# Tuning a minibinder against a Clostridioides difficile DUF4116 protein

The surface covered by this binder lies at the C-terminal end of the target sequence, taken from a DUF4116 domain-containing protein of Clostridioides difficile. Helical segments and a connecting loop present a tryptophan, a phenylalanine and several aliphatic side chains, interspersed with lysines and other polar residues. The binder is a helical miniprotein of 94 residues that meets this patch with helices 1, 2 and 4.

Target sequence: MCLESVKFYWRALEYVKEQTEEMCLEAINQNPVALLYVHKKTFNICIEALKRDGLLLKHIKLNELNLTKEQIYNLYIIALKQNGLALKFIENQTPELCLLAVKQNGFALSYVKEQTPEICIEAVKESKNAIKYIKFNSVNLTEEEVKNIWVL

Starting design: SEALFRFAIEITRIAARLEDRVSEERMERIMDLLAAEIVGEDEEEIEERYEELLEEAEEDGDEEVVRLIRRLKRKLKKYRRARREAEEEEEDDD

Predicted starting complex, target first:
């Protein structure tokens, strides 16, 4: 009954009192927003949702879930590979996450809190117009790094 | 070309100095203009936007910002011309 209802329409998950992982994954496969109705957001369930829509980080505080720091970091990587603009919702950015984000979408540079020459170069390489988001007073660019930004 | 890189270095330095002297809102408009110059948007529209920024800086009495904006405008125009010339040389060599 409950699984058949979720198979028919993913919003049925909201009314299931005792959700199984199979029901949650079925609902997420139809629409990743179903994550918001999942009672127990396990690591695997978060993987499948963020793999489909990285912007779900806007609605889910991963550090409030029963997840290790390493699991949370891997979920950030998955979200950014799907959509680099999800960087907006990551508070503790690392250079690795920032590079991943700008490689997926150069305009993610607008959400980078601490720009480095490498991050700026990769952003402009992905999209030339991302140059407008470079904080030139904060990024200490060498002449060679300026060349790499402007010639790509 | 060496001229192209010299202009790029000067533009980068001017932008950094402006960022230290103007509000975030005004700097966002300056950077939008920088991107618009590089992309090659309508030169008349770009000119109007420069004049608006200059008028605002003049009303504030900030002579250094006015000088920096004028320098930025001049260097971006030179960069754009140098870029076009480099592209024409590549086409002629082919």
């Amino acid at each position: 009954m409950c699984l058949e209802s979720v198979k028919f329409y993913w919003r049925a998950l909201e009314y299931v009192k005792e959700q199984t992982e199979e029901m949650c994954l079925e609902a997420i496969n139809q629409n990743p927003v179903a994550l918001l109705y999942v009672h127990k957001k396990t690591f695997n369930i978060c993987i499948e949702a963020l793999k489909r829509d990285g912007l779900l980080l806007k609605h889910i505080k991963l550090n409030e879930l029963n997840l290790t720091k390493e699991q949370i970091y891997n979920l950030y990587i998955i979200a950014l590979k799907q959509n680099g603009l999800a960087l907006k919702f990551i508070e503790n950015q690392t250079p690795e996450l920032c590079l991943l984000a700008v490689k997926q979408n150069g305009f993610a540079l607008s959400y980078v809190k601490e720009q480095t020459p490498e991050i700026c170069i990769e952003a402009v390489k992905e999209s030339k117009n991302a140059i407008k988001y470079i904080k030139f007073n904060s990024v200490n660019l060498t002449e060679e790094e300026v060349k790499n930004i402007w010639v790509l | 070309s060496e001229a192209l890189f010299r202009f790029a270095i000067e533009i980068t330095r001017i932008a950094a100095r402006l960022e230290d002297r103007v509000s975030e809102e005004r700097m966002e408009r300056i950077m939008d203009l920088l991107a618009a110059e590089i992309v090659g948007e309508d030169e008349e529209e770009i000119e109007e936007r420069y004049e608006e920024l200059l008028e605002e800086a003049e009303e504030d009495g900030d002579e250094e910002v006015v000088r920096l904006i004028r320098r930025l405008k001049r260097k971006l125009k030179k960069y754009r011309r140098a870029r076009r010339e480099a592209e024409e040389e590549e086409e002629d060599d082919d």

All structures and changes in binding described here are computer predictions, with no laboratory measurement behind them. Each variant adds mutations to the running best binder, initially the starting design, and is compared with it.

## 1. I to N at position 9, T to Y at position 12

Both mutations fall in helix 1, where I9 rests against target E143 and V146, while T12 contacts target F136 and V146 and hydrogen-bonds to W150. The variant underperforms badly in silico, and no reliable binding arrangement emerges. Asparagine may be too polar or tyrosine too bulky, but their effects cannot be separated.

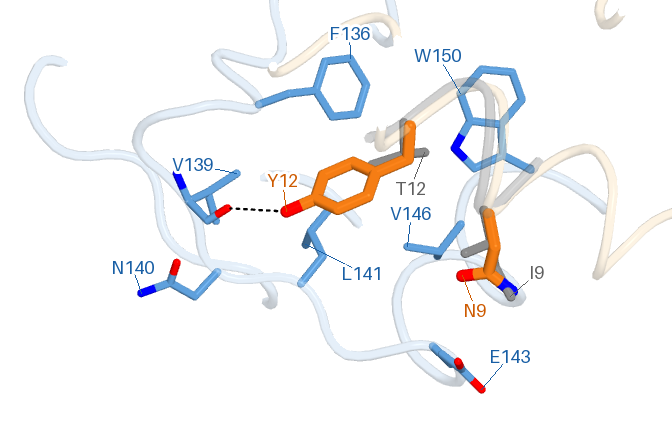
T to Y at position 12 and I to N at position 9 near target F136, E143, V146 and W150, with old side chains gray, new ones orange and target residues blue. Throughout, dashed lines are the polar contacts of just the one model drawn; the discussion ignores those that don't recur across predictions.

## 2. F to L at position 5, M to R at position 31

F5 in helix 1 lies against target K147 and V151, and M31 in helix 2 against target K132 and F136. In silico, the variant ties with the running best. L5 keeps only target K147 and R31 only target K132. Neighbours appear to compensate, as binder L4 picks up target V151 and binder L34 trades target I131 for F136.

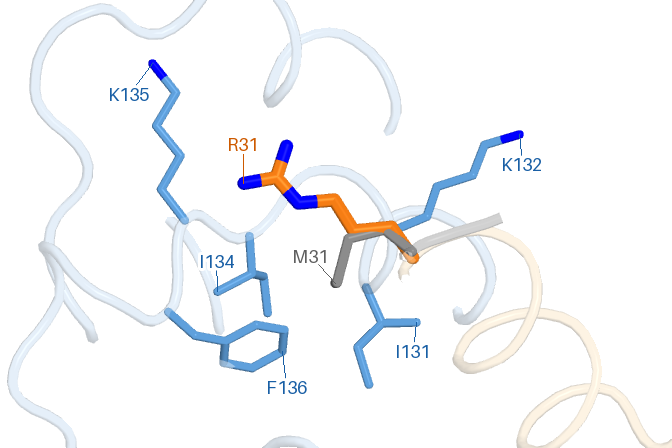
M to R at position 31, beside target K132 and F136.

## 3. E to A at position 24, K to L at position 78

Neither E24 in helix 2 nor K78 in helix 4 has a lasting contact with the target. Predicted binding is essentially unchanged. The replacements also stay off the interface, which probably explains why removing these charges matters so little.

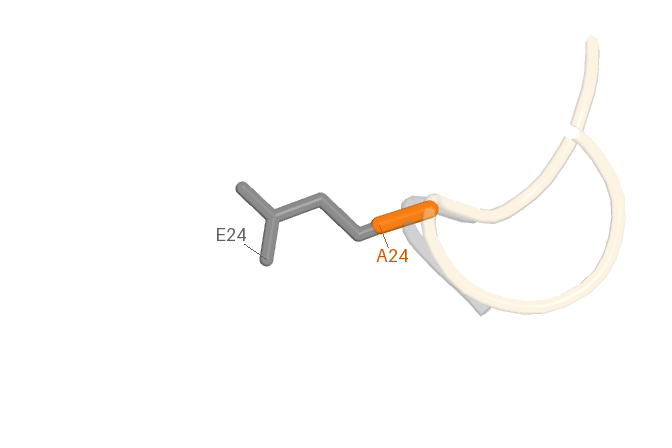
E to A at position 24, with no target residue near enough to show.

## 4. T to S at position 12, A to L at position 15

In helix 1, T12 touches target F136 and V146 and hydrogen-bonds to W150, while A15 sits against target F136. The variant performs on a par with the running best in silico. S12 and L15 preserve all those contacts, though binder L34 loses target I131. Serine retains threonine's hydroxyl on a small side chain, a likely reason it fits.

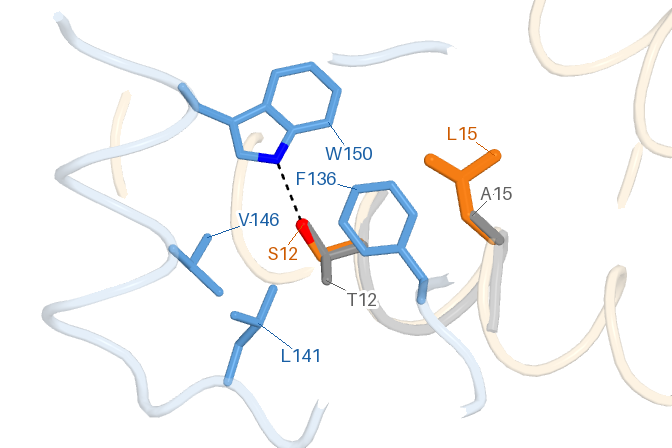
T to S at position 12 and A to L at position 15, with target F136, V146 and W150.

## 5. E to K at position 19, Y to M at position 79

E19 in helix 1 lies along target K135 and N137 and hydrogen-bonds to the backbone of F136 and N137. Y79 in helix 4 leans on target W150 and hydrogen-bonds to its backbone. This pair underperforms by a wide margin in silico, leaving the binder without a dependable placement. Lysine may be repelled by target K135, and methionine lacks tyrosine's hydroxyl, so either could be responsible.

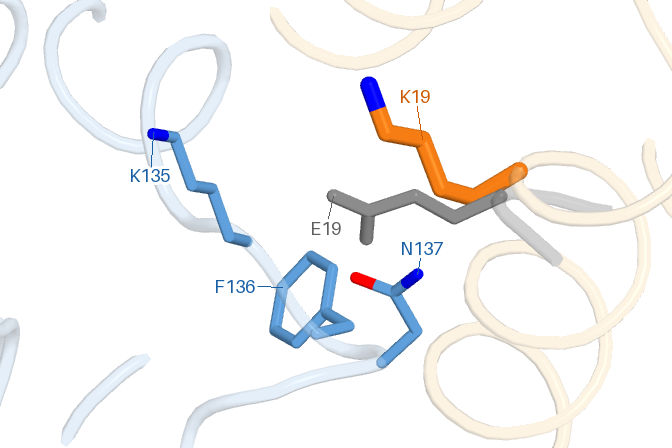
E to K at position 19, next to target K135, F136 and N137.

## 6. I to L at position 11, E to A at position 24

I11 in helix 1 contacts target W150, whereas E24 in helix 2 has no regular partner on the target. The variant outperforms the starting design in silico and becomes the running best, with both mutations kept.

L11 still touches target W150, A24 stays clear, and binder R13 loses its salt bridge to target E143. Leucine's different branching may suit the tryptophan ring better. Position 11 is the likelier contributor, since A24 also appears in the neutral variant 3, but neither mutation is tested alone.

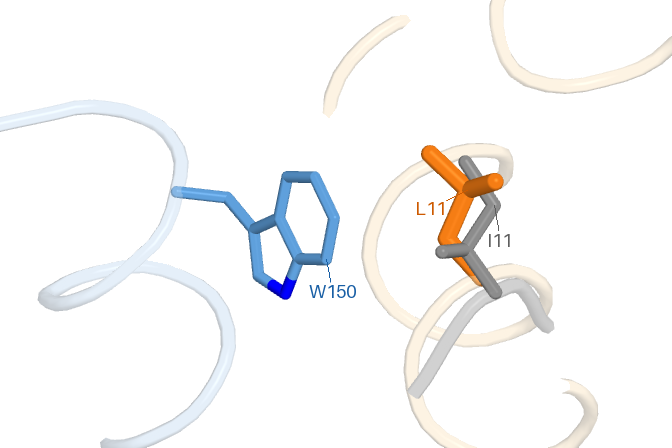
I to L at position 11, beside target W150.

## 7. F to L at position 5, R to E at position 83

F5 covers target K147 and V151, while R83 in helix 4 holds a positive charge near the equally positive target K128. In silico this combination outperforms the running best, and both mutations carry forward.

E83 forms a salt bridge with target K128, L5 retains target K147, and binder L4 takes over target V151. Turning repulsion into attraction could help in this setting, although the repacking around L5 may also contribute.

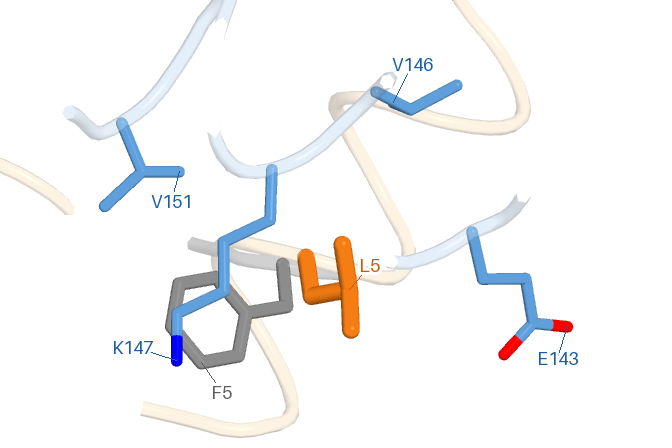
F to L at position 5, with target E143, V146, K147 and V151.

## 8. A to Y at position 15, L to I at position 34

A15 faces target F136, and L34 in helix 2 nestles against target I131 and W150. The variant underperforms heavily in silico. The binder docks differently, with Y15 hydrogen-bonding to target N129 and touching W150, and I34 keeping only target W150. Tyrosine may be too large for a site that accepts leucine, though the change at position 34 could share the blame.

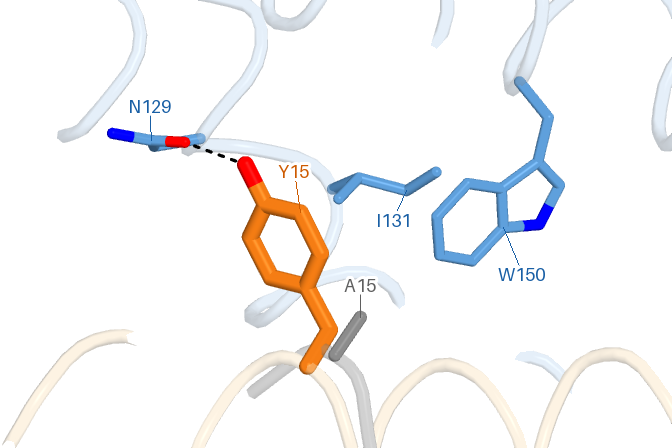
A to Y at position 15 near target N129, I131 and W150, with the earlier binder overlaid on the variant's pose.

## 9. L to E at position 34, L to Y at position 76

L34 contacts target I131 and W150, while L76 in helix 4 only grazes that tryptophan. The result is a large underperformance in silico. E34 keeps target W150 alone, and Y76 makes no consistent contact. Binder M31 reaches target W150, but binder A35 and I38 lose their target lysines, and Y79 loses its hydrogen bond. A carboxylate pressed against a hydrophobic patch is a plausible cause.

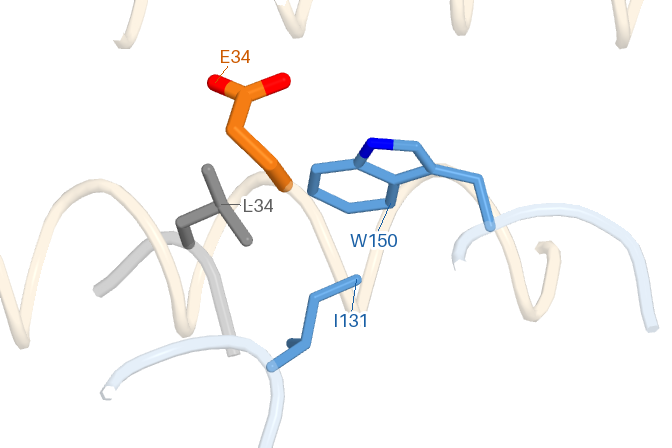
L to E at position 34, beside target I131 and W150.

## 10. I to L at position 9, I to V at position 38

I9 touches target E143 and V146, and I38 in helix 2 spans target K128, I131 and W150. The variant roughly matches the running best in silico and is not kept. L9 holds the same partners, while the shorter V38 lets go of target I131. Both sites seem to tolerate a similar aliphatic side chain.

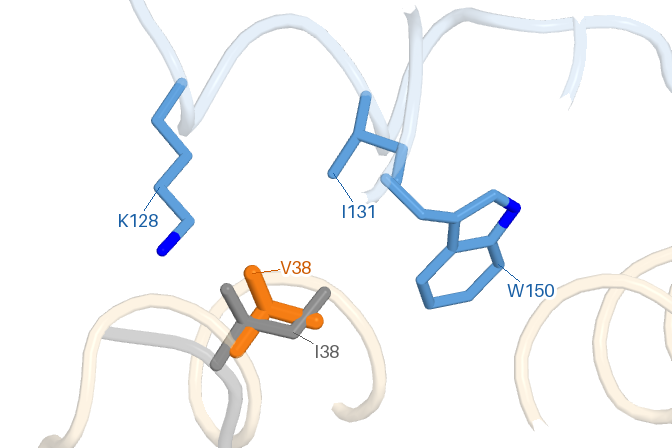
I to V at position 38, with target K128, I131 and W150.

## 11. I to A at position 9, E to R at position 83

I9 sits on target E143 and V146, and E83 pairs with target K128. In silico, the variant falls far short of the running best. A9 merely brushes target V146. R83 brings a like charge back toward target K128, while hydrogen-bonding to the backbone of W150 and V151. Lost packing at position 9 is a likely cost, but the charge reversal's share is unknown.

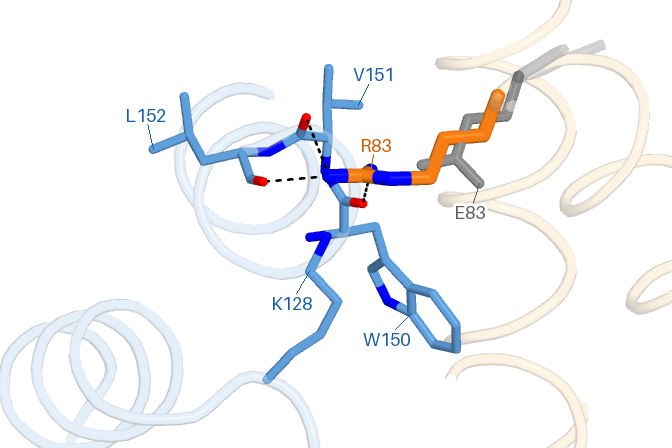
E to R at position 83, near target K128, W150 and V151.

## 12. E to K at position 19, D to S at position 32

E19 engages the target loop from K135 to N137, and D32 in helix 2 forms a salt bridge with target K132. The variant underperforms severely in silico and yields no trustworthy complex. Removing acidic groups and adding a lysine probably clashes with this lysine-rich surface. K19 is shared with variant 5, which makes it a suspect without isolating it.

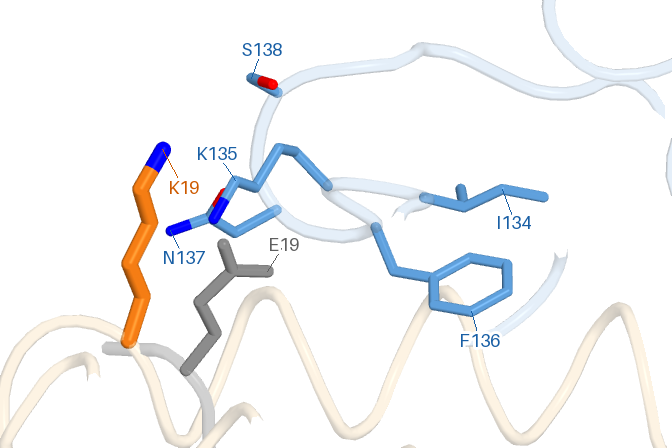
E to K at position 19 near target K135, F136 and N137, with the variant overlaid on the earlier design's pose.

## 13. A to G at position 15, M to L at position 31

Binder A15 and M31 both touch target F136, and the methionine also reaches target K132. This pair greatly underperforms in silico, with no convincing docked position. Glycine removes a methyl group and tends to destabilize helices, while branched leucine may fit less readily than flexible methionine. Either could disturb the packing around target F136.

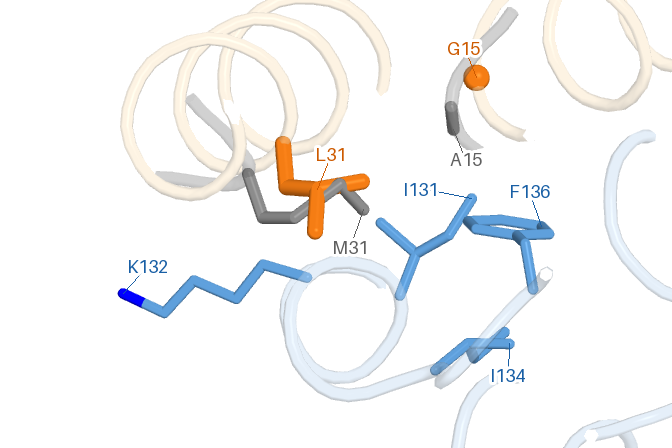
M to L at position 31 and A to G at position 15, with target I131, K132 and F136.

## 14. R to K at position 17, M to K at position 31

R17 in helix 1 has no persistent target contact, while M31 lies across target K132 and F136. The variant underperforms sharply in silico.

K17 remains uninvolved, and K31 keeps methionine's partners and adds a hydrogen bond to the backbone of target I134. Binder L4 and A16 lose target V151 and N137 respectively, and binder L34 moves from target I131 to F136. Charge alone is a poor explanation, since arginine at position 31 is tolerated in variant 2, and the contacts do not clearly account for so large a drop.

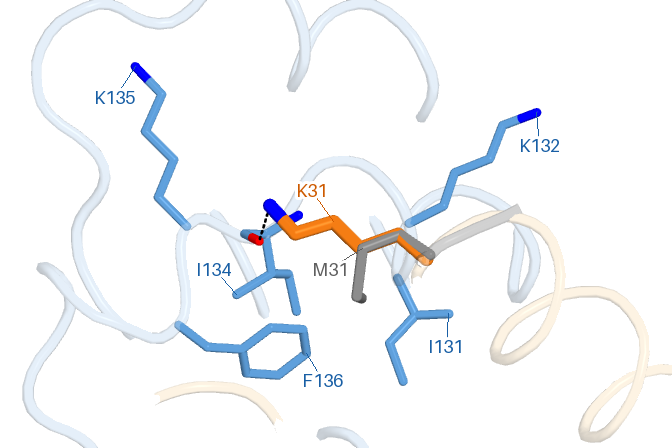
M to K at position 31, beside target K132, I134 and F136.

## 15. E to F at position 19, E to W at position 83

E19 hydrogen-bonds to the target loop's backbone, and E83 makes the salt bridge with target K128. In silico the variant draws level with the running best, which stays in place. F19 lies along target K135, F136 and N137, and W83 meets target V151. New packing may offset the lost polar interactions, suggesting that neither glutamate is indispensable.

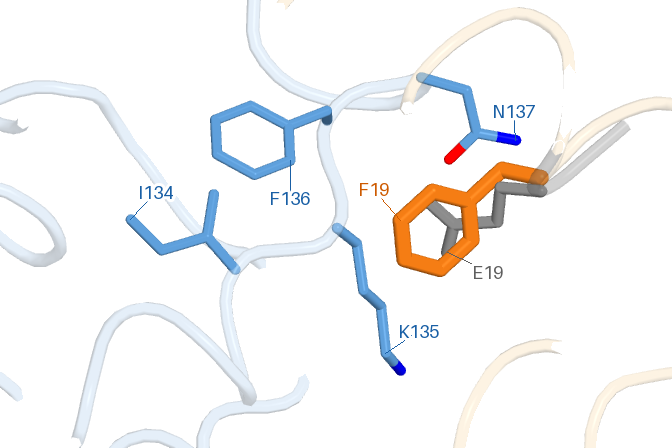
E to F at position 19, next to target K135, F136 and N137.

## 16. I to V at position 38, E to K at position 83

I38 contacts target K128, I131 and W150, and E83 pairs with that same lysine. The variant outperforms the running best in silico, so both mutations are kept.

V38 touches only target W150, and K83 places a like charge near target K128. These contacts do not explain the gain. They do caution against crediting the salt bridge for variant 7, as the design now fares better without it.

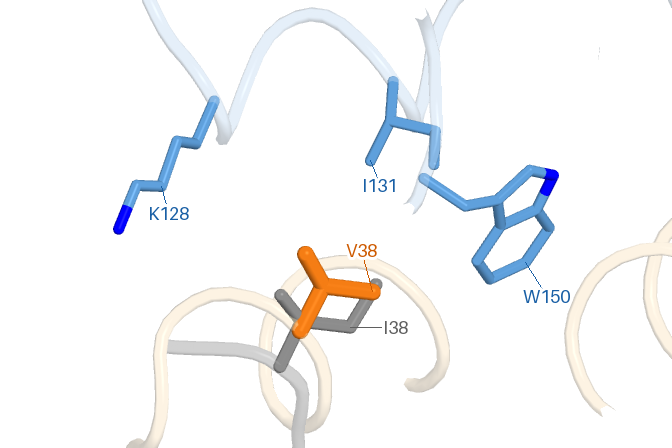
I to V at position 38, near target K128, I131 and W150.

## 17. A to V at position 8, T to N at position 12

A8 in helix 1 sits against target W150, while T12 hydrogen-bonds to that residue and touches target F136 and V146. In silico, the variant underperforms by a long way. The binder shifts to another orientation, with V8 against target F136, V146 and W150, and N12 touching target F136 and hydrogen-bonding to the backbone of I131. Added bulk at position 8 or the changed hydrogen bonding at position 12 may displace helix 1.

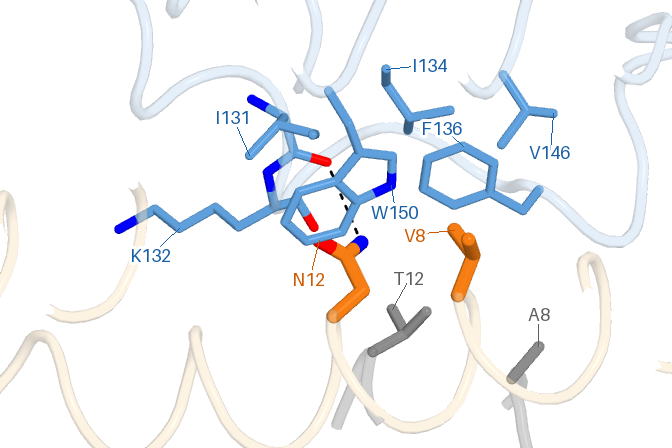
T to N at position 12 and A to V at position 8 near target I131, F136, V146 and W150, with the earlier binder overlaid on the variant's pose.

## The final design

The overall best is variant 16, which far outperforms the starting design in silico. It carries F to L at position 5, I to L at position 11, E to A at position 24, I to V at position 38 and R to K at position 83, the last by way of glutamate.

Final sequence: SEALLRFAIELTRIAARLEDRVSAERMERIMDLLAAEVVGEDEEEIEERYEELLEEAEEDGDEEVVRLIRRLKRKLKKYRRAKREAEEEEEDDD

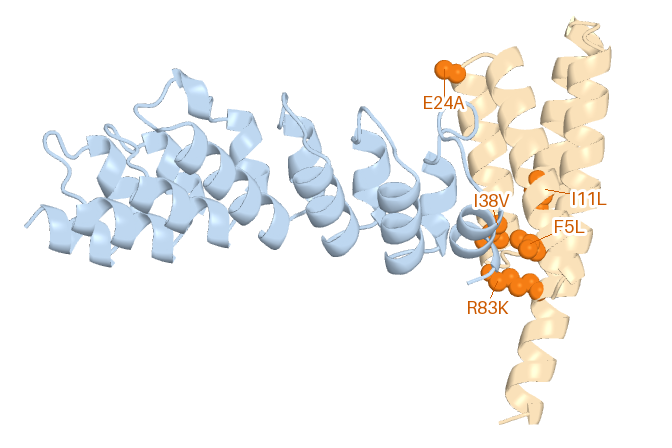
The final complex, with the target pale blue, the binder pale orange and the side chains that differ from the start shown as orange spheres.

## What this target wants from a binder

The predictions favor close, largely hydrophobic packing around target W150 and F136. Binder A8, L11, L34, V38 and Y79 surround the tryptophan, binder A15, A16 and M31 meet the phenylalanine, and T12 bridges the two. Because the mutations come in pairs, preferences at single positions are inferences.

In helix 1, the favored choices are alanine at position 8, isoleucine or leucine at 9, leucine at 11, a small hydroxyl side chain at 12, and alanine or leucine at 15. Position 19 can engage the target loop through glutamate's hydrogen bonds or phenylalanine's packing. The best design also keeps D32 paired with target K132 and Y79 bonded to the backbone of target W150. Position 83 accepts varied chemistry and need not complement the charge of target K128.

The predictions disfavor variants with a small or polar residue at position 9, tyrosine or asparagine at 12, glycine or tyrosine at 15, lysine at 19 or 31, or an acid at 34. Near the two aromatic target residues, the predicted gains come in variants that make only modest aliphatic swaps there.